The target is the UPF0102 protein BIU90_06635 from Actinomycetes.

Target sequence: MGRAEIGQRGEDIATAWLERHGFTVIDRNWRCARGEVDIVARTAEAIVFVEVKTRTGTSAGHPLEAITRSKLRRLRHLVPAWFTAHPEHGAALIRIDAVAVHLVGSRTVVEHVAAVA

Starting minibinder: MSETQERGIEALREAFRELGLDLKNFDSDEYFEALAYVLEKYSGGDIIDLSFESLEEREEFKRRIAER

Every structure and binding effect described here comes from prediction rather than measurement.

The predicted affinity of the p.Phe32Val + p.Ile47Ala + p.Glu59Arg mutant, set against the starting design, comes out ahead. In the binder's second helix, Phe32 lies against target His102 and Glu111. The smaller valine keeps only His102, and binder Tyr31 now meets Glu111. The third-helix swap removes Glu59 from beside target Glu65, plausibly easing repulsion, while strand position 47 has no lasting contact either way. No single swap can take the credit, and all three enter the running best.

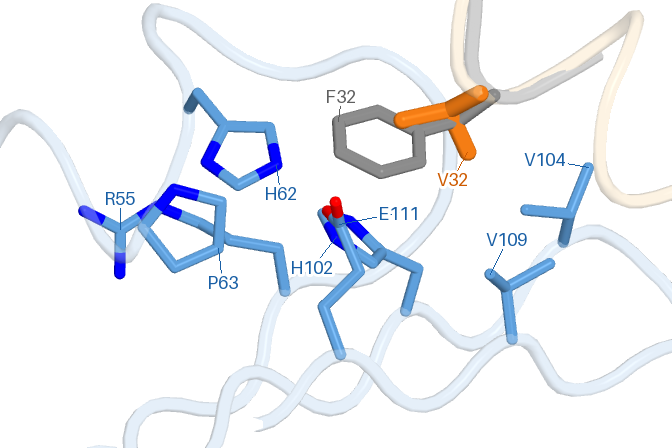
Position 32 in p.Phe32Val, with the old side chain gray, the new one orange, and target residues including His102 and Glu111 blue. In every panel, a dashed line is a polar contact in that particular model; the description keeps to bonds found in a majority of the models.

Predicted affinity following p.Asp29Met + p.Tyr31Leu + p.Lys62Leu turns out far lower, and no reliable binding arrangement emerges. In the running best, second-helix Asp29 touches target Thr58, Tyr31 hydrogen-bonds to target Glu111, and third-helix Lys62 forms a salt bridge with target Glu65. The hydrophobic replacements cannot make either polar link, which may explain the drop.

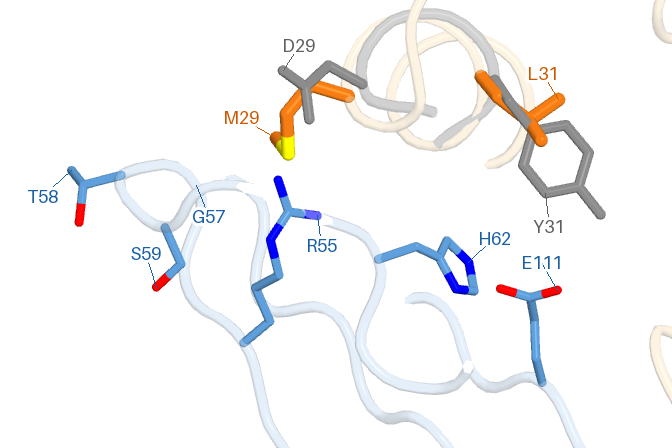
The p.Asp29Met + p.Tyr31Leu swaps, with target Thr58 and Glu111.

The p.Gly44Lys + p.Asp46Glu + p.Arg58Leu mutant shows reduced predicted binding. Neither loop position engages the target steadily, before or after. Binder Arg58, in the third helix, hydrogen-bonds to target His62, touches Leu64 and pairs with Glu111. Leucine offers only nonpolar contact with Leu64 and Val113, and binder Leu55 loses target Val116. The missing polar links are the likeliest cost.

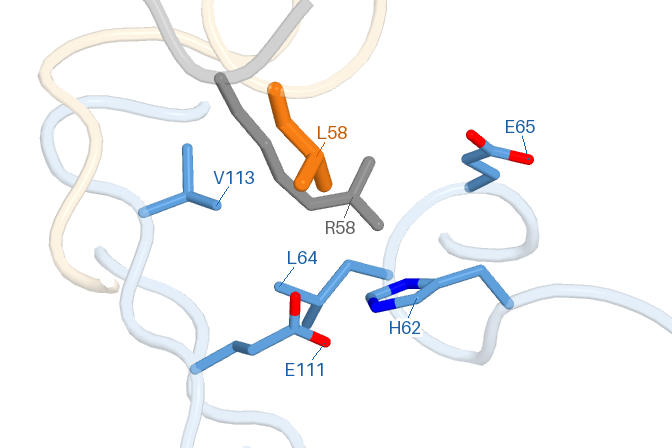
The p.Arg58Leu swap among target His62, Leu64, Glu111 and Val113.

The modeled complex suggests that p.Ser28Tyr + p.Leu39Ile + p.Arg58Thr greatly loosens binding, leaving the binder's placement uncertain. In the second helix, Ser28 only grazes target His62 and Glu65, and Leu39 rests on target Val109. Tyrosine adds bulk, isoleucine branches closer to the backbone, and threonine lacks the reach and charge of Arg58. Any of these could contribute.

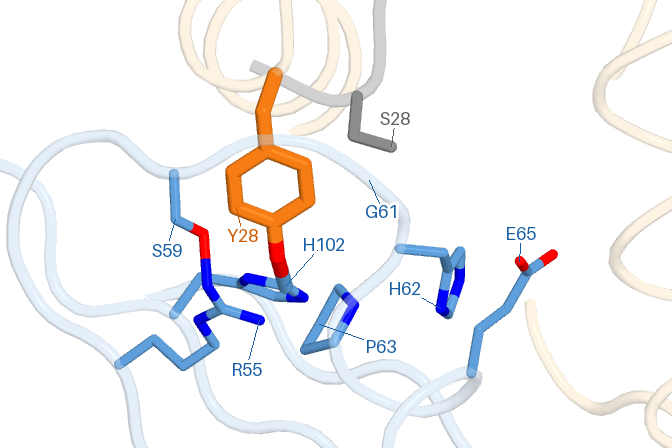
The p.Ser28Tyr swap near target His62, Pro63 and Glu65.

Our model estimates that p.Val32Phe + p.Leu55Val + p.Arg58Tyr diminishes binding. The restored Phe32 adds target His62 and Glu111 to its His102 contact, while shortening third-helix Leu55 keeps target Val116 but loses Val113. Tyr58 hydrogen-bonds to target His62 and Glu111 and lies against Leu64 and Val113, but cannot form a salt bridge. Extra contacts need not add up to a better design.

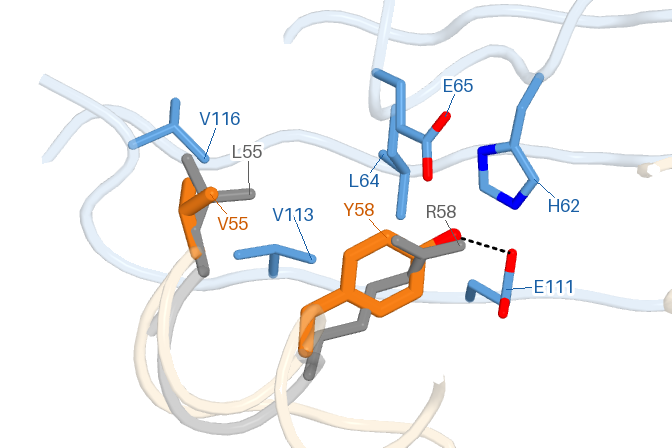
The p.Arg58Tyr + p.Leu55Val swaps, with target His62, Glu111, Val113 and Val116.

The computed affinity of p.Val32Glu + p.Leu39Lys + p.Glu40Arg, set against the running best, comes out far behind, with no dependable complex. These second-helix swaps put charges where binder Val32 and Leu39 cover target His102 and Val109, and turn a salt-bridge partner of target Arg107 into a like charge. Burying charge and introducing repulsion are both plausible penalties.

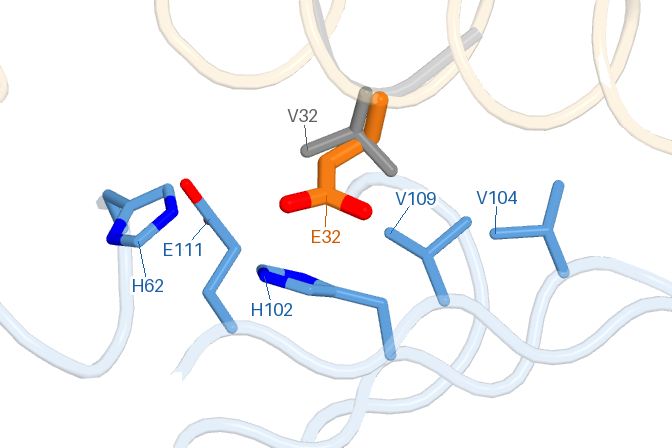
The p.Val32Glu swap, overlaid on the running best's pose, near target His102 and Glu111.

Predicted affinity following p.Ser28Glu turns out higher. The serine brushes target His62 and Glu65, whereas glutamate finds no steady partner. Target Glu65 trades binder Lys62 for Arg59, while binder Leu55 loses target Val116 and Arg58 loses target Leu64. These shifts do not readily explain the gain. Glu28 joins the running best.

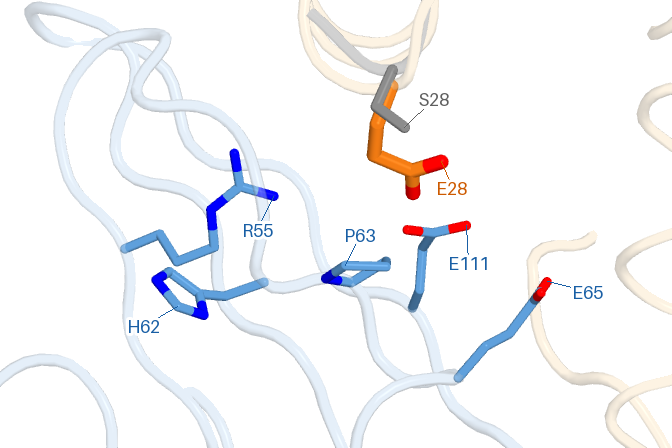
The p.Ser28Glu swap near target His62, Pro63 and Glu65.

The p.Arg58Ala mutant shows reduced predicted binding. Binder Arg58 now bridges target Glu65 and Glu111, but alanine only skims Val113, and binder Tyr31 also loses its hydrogen bond to Glu111. This lone swap establishes that the arginine contributes in the model. Its long, positive side chain seems well matched to these acids, consistent with the leucine, threonine and tyrosine mutants.

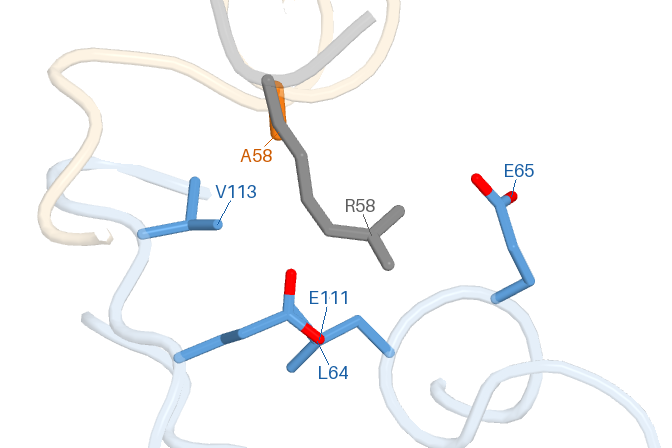
The p.Arg58Ala swap, with target Glu65, Glu111 and Val113.

The modeled complex suggests that p.Leu35Arg + p.Leu39Phe + p.Leu55Ala sharply loosens binding, and the docking becomes unreliable. Binder Leu35 and Leu39 both cover target Val109 from the second helix, while Leu55 sits against target Leu64 and Val113. Adding charge, adding bulk and trimming a side chain probably spoil these hydrophobic fits, though their shares cannot be separated.

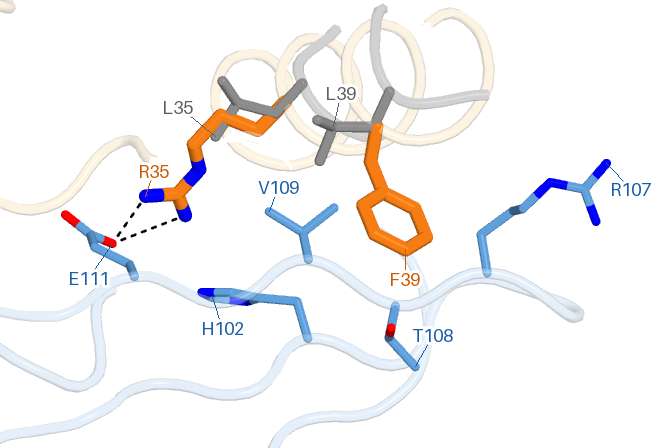
The p.Leu35Arg + p.Leu39Phe swaps around target Arg107 and Val109.

Our model estimates that p.Asp29Glu + p.Ala36Leu + p.Glu40Gln diminishes binding. Lengthening binder Asp29 keeps target Thr58 and adds Ser59, but breaks a salt bridge with target Arg55. Gln40 likewise gives up the bridge to target Arg107. Second-helix position 36 moves from Arg107 to target Val104 and Val109, while binder Leu39 shifts from Val109 to Arg107 and Leu55 regains target Val116. The new hydrophobic contacts apparently fail to offset the other changes.

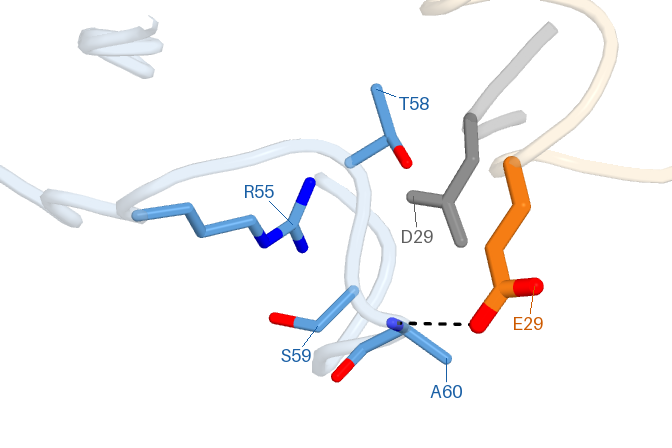
The p.Asp29Glu swap beside target Arg55, Thr58 and Ser59.

The predicted affinity of p.Asp29Glu + p.Ser54Leu + p.Leu55Gly, set against the running best, comes out far behind, without a trustworthy placement. Binder Asp29 is lengthened again, and loop residue Ser54 has only glancing contact with target Val113 and Ala114 to lose. Glycine removes the Leu55 side chain from target Leu64 and Val113 and tends to destabilize helices, making it a reasonable suspect.

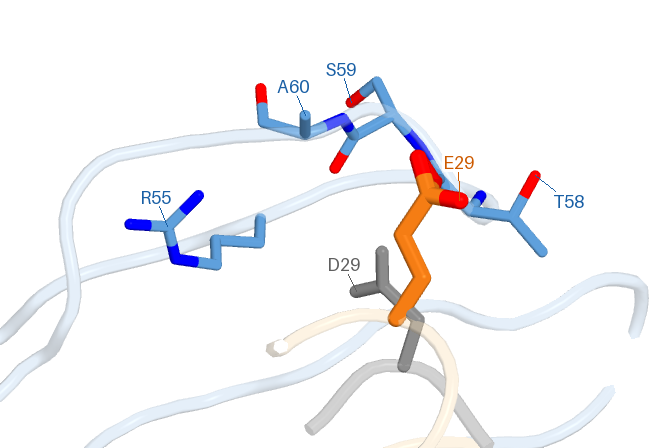
The p.Asp29Glu swap, with target Arg55 and the loop from Thr58 to Ala60.

Computed affinity following p.Asp29Gln + p.Tyr31Arg + p.Ala36Ser turns out much lower, and the complex is poorly defined. Glutamine removes the charge that pairs with target Arg55, and serine adds polarity beside target Arg107. Arginine at binder position 31 could in principle pair with target Glu111, yet offers no evident substitute for tyrosine in this combination.

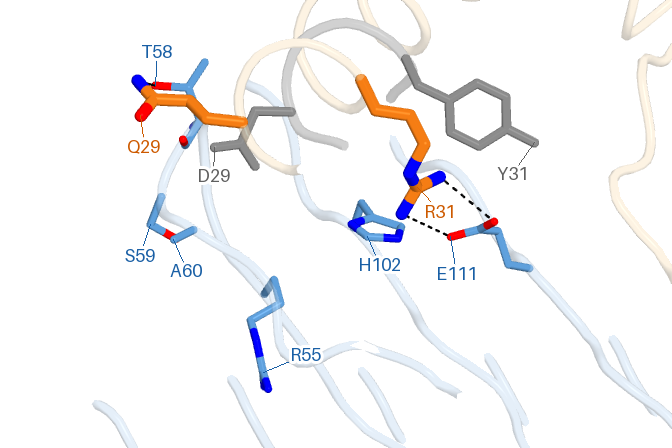
The p.Asp29Gln + p.Tyr31Arg swaps, with target Arg55, Thr58 and Glu111.

The p.Tyr31Phe mutant shows greatly reduced predicted binding. Only a hydroxyl group is removed, but with it goes the hydrogen bond to target Glu111, which the remaining ring scarcely reaches. That bond appears central to the interface, and losing tyrosine may account for much of the drop in the mutants carrying Leu31 or Arg31.

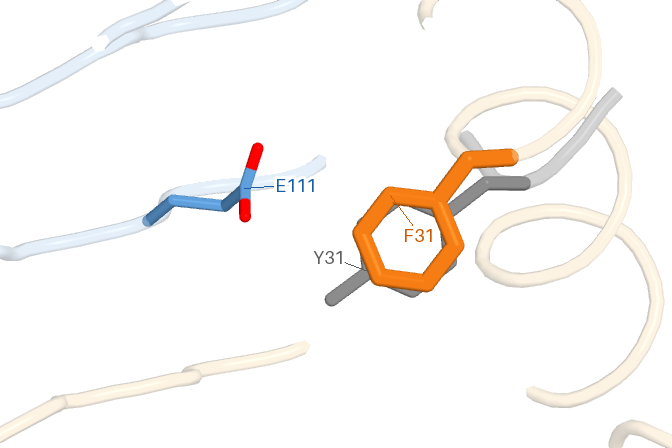
The p.Tyr31Phe swap facing target Glu111.

The modeled complex suggests that p.Glu33Ala leaves binding about the same. Neither side chain at this second-helix position holds a target contact, which probably explains the tolerance. Binder Ala36 picks up target Val104 and Arg58 picks up target Leu64, without clear benefit. The running best keeps Glu33.

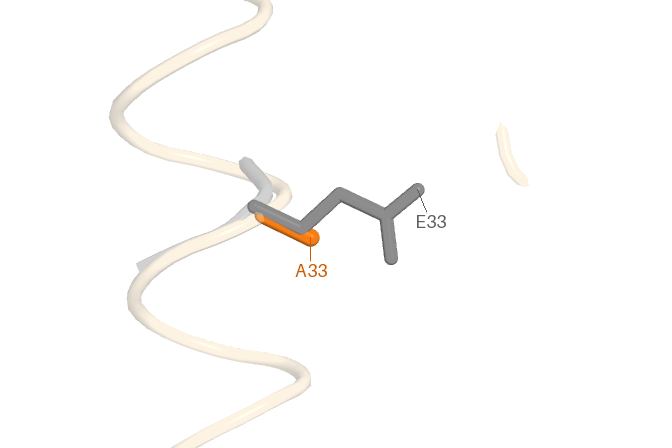
The p.Glu33Ala swap, with no target residue close enough to draw.

Our model estimates that p.Arg59Glu hardly changes binding. Restoring the binder's original glutamate costs both Arg59 and Arg58 their salt bridges to target Glu65, while Arg58 gains target Leu64. Pairing with Glu65 thus seems dispensable here, which casts doubt on charge relief as the explanation for the first mutant. Arg59 stays.

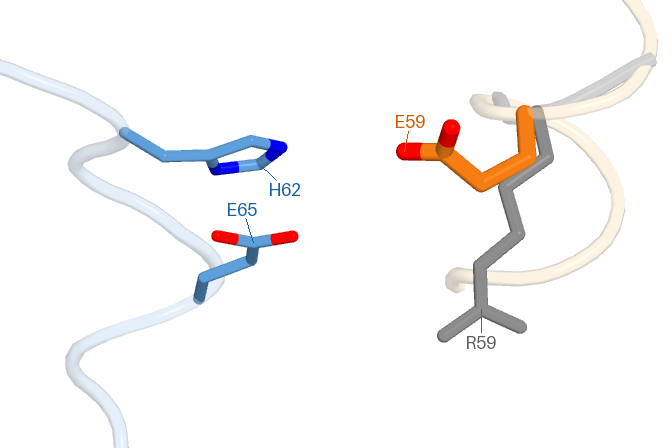
The p.Arg59Glu swap near target His62 and Glu65.

The predicted affinity of p.Val32Ile, set against the running best, comes out about even. Isoleucine keeps the contact with target His102 and extends to Val109. Either branched hydrophobic residue seems to suit this spot, and the running best retains valine.

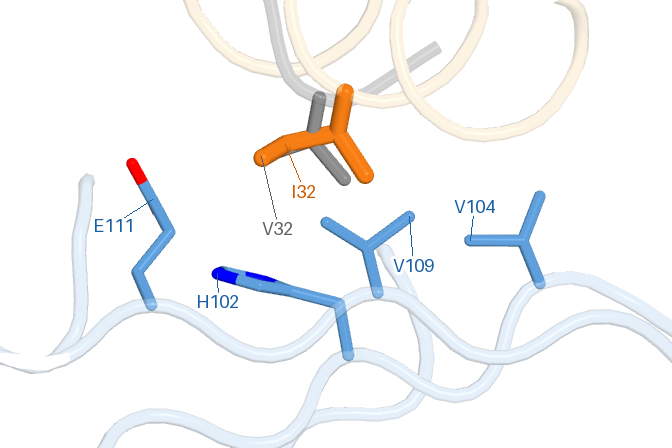
The p.Val32Ile swap, with target His102 and Val109.

Predicted affinity following p.Glu40Gln turns out essentially unchanged. Glutamine still lies along target Arg107 without the salt bridge, and binder Arg58 gains target Leu64. The charge at position 40 appears optional, so the earlier decline with Gln40 more likely involves Glu29 or Leu36. Glu40 is retained.

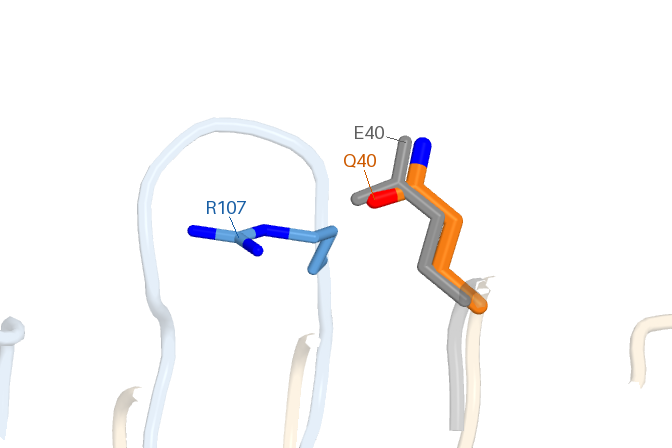
The p.Glu40Gln swap beside target Arg107.

The p.Tyr37Leu + p.Glu40Gly + p.Leu50Gln mutant shows far weaker predicted binding and no convincing docked structure. Second-helix Tyr37 only brushes target Arg107, whereas glycine removes the whole side chain that rests there from position 40. Strand residue Leu50 touches target Glu111 and hydrogen-bonds through its backbone to His112. Glutamine could keep that bond, so poorer side-chain packing or a weakened helix is a likelier cause.

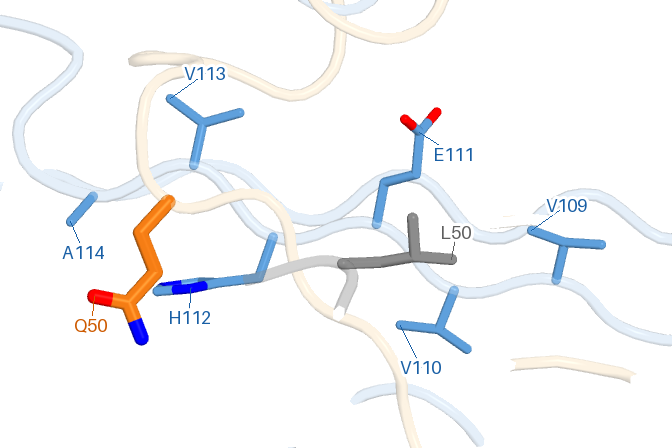
The p.Leu50Gln swap, overlaid on the running best's pose, along target Val109 to Ala114.

The modeled complex suggests that p.Phe16Leu + p.Ala36Phe + p.Asp49Glu tightens binding. Position 16, in the first helix, stays out of contact. Where binder Ala36 meets only target Arg107, phenylalanine also spreads over His102, Val104, Thr108 and Val109. In the binder's strand, Asp49 has no steady partner, but the longer glutamate hydrogen-bonds to target Trp17, touches Trp17 and Val110, and pairs with Arg20.

Around them, binder Asp46 gains a backbone bond to target Thr108, Val32 takes over target Thr58 from Asp29, Leu39 moves from target Val109 to Arg107, and Arg59 releases target Glu65. Both the ring and the longer acid plausibly help, though neither is tested alone. All three swaps enter the running best.

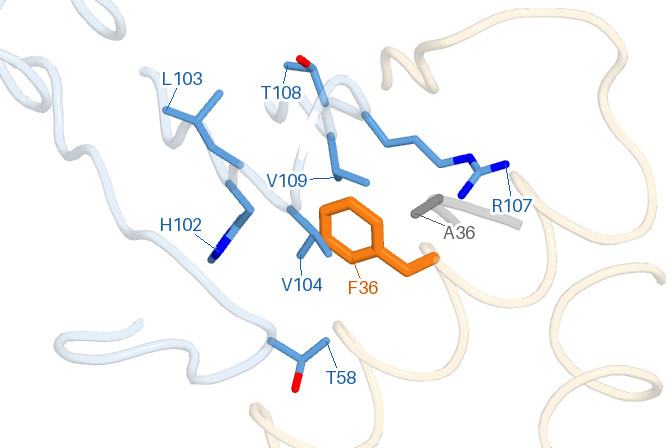
The p.Ala36Phe swap among target His102, Val104, Arg107, Thr108 and Val109.

The best design overall carries p.Phe16Leu + p.Ser28Glu + p.Phe32Val + p.Ala36Phe + p.Ile47Ala + p.Asp49Glu + p.Glu59Arg. It is predicted to bind far better than the start, with a confidently modeled interface.

Final sequence: MSETQERGIEALREALRELGLDLKNFDEDEYVEALFYVLEKYSGGDAIELSFESLEERREFKRRIAER

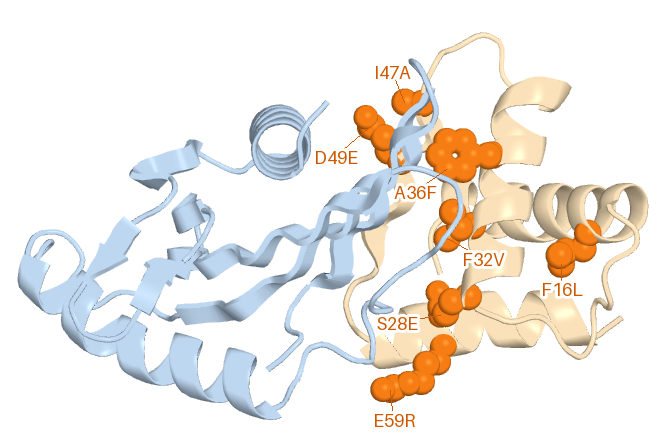
The whole final complex, with the target pale blue, the binder pale orange, and side chains that differ from the start as orange spheres.

For this target, the predictions favor a binder strand paired with a target strand and supported by two helices. Binder residues 46, 48, 50 and 52 make backbone hydrogen bonds along target Thr108, Val110, His112 and Ala114. From the same strand, Glu49 reaches target Trp17 and Arg20, and Ser51 hydrogen-bonds to His112.

The best-supported side chains both address target Glu111: a tyrosine with its hydroxyl at binder position 31, and an arginine at 58. Around them, the predictions favor hydrophobic cover, with valine or isoleucine at 32 against target His102, phenylalanine at 36 over Val104 and Val109, and leucines at 35, 39, 50 and 55. Support for Phe36, Glu49, these leucines and keeping Asp29 comes only from combined swaps. Glu28 helps for unclear reasons, even though it ends up against target Pro63 and near the like charge of Glu65.

Binder positions 33, 40 and 59 tolerate alanine, glutamine and glutamate respectively, so not every salt bridge matters. The predictions argue most directly against replacing Tyr31 or Arg58, and more tentatively against charges at 32, 35 or 39, a shorter side chain at 55, glutamine at 50, and glycine in the contacting helices.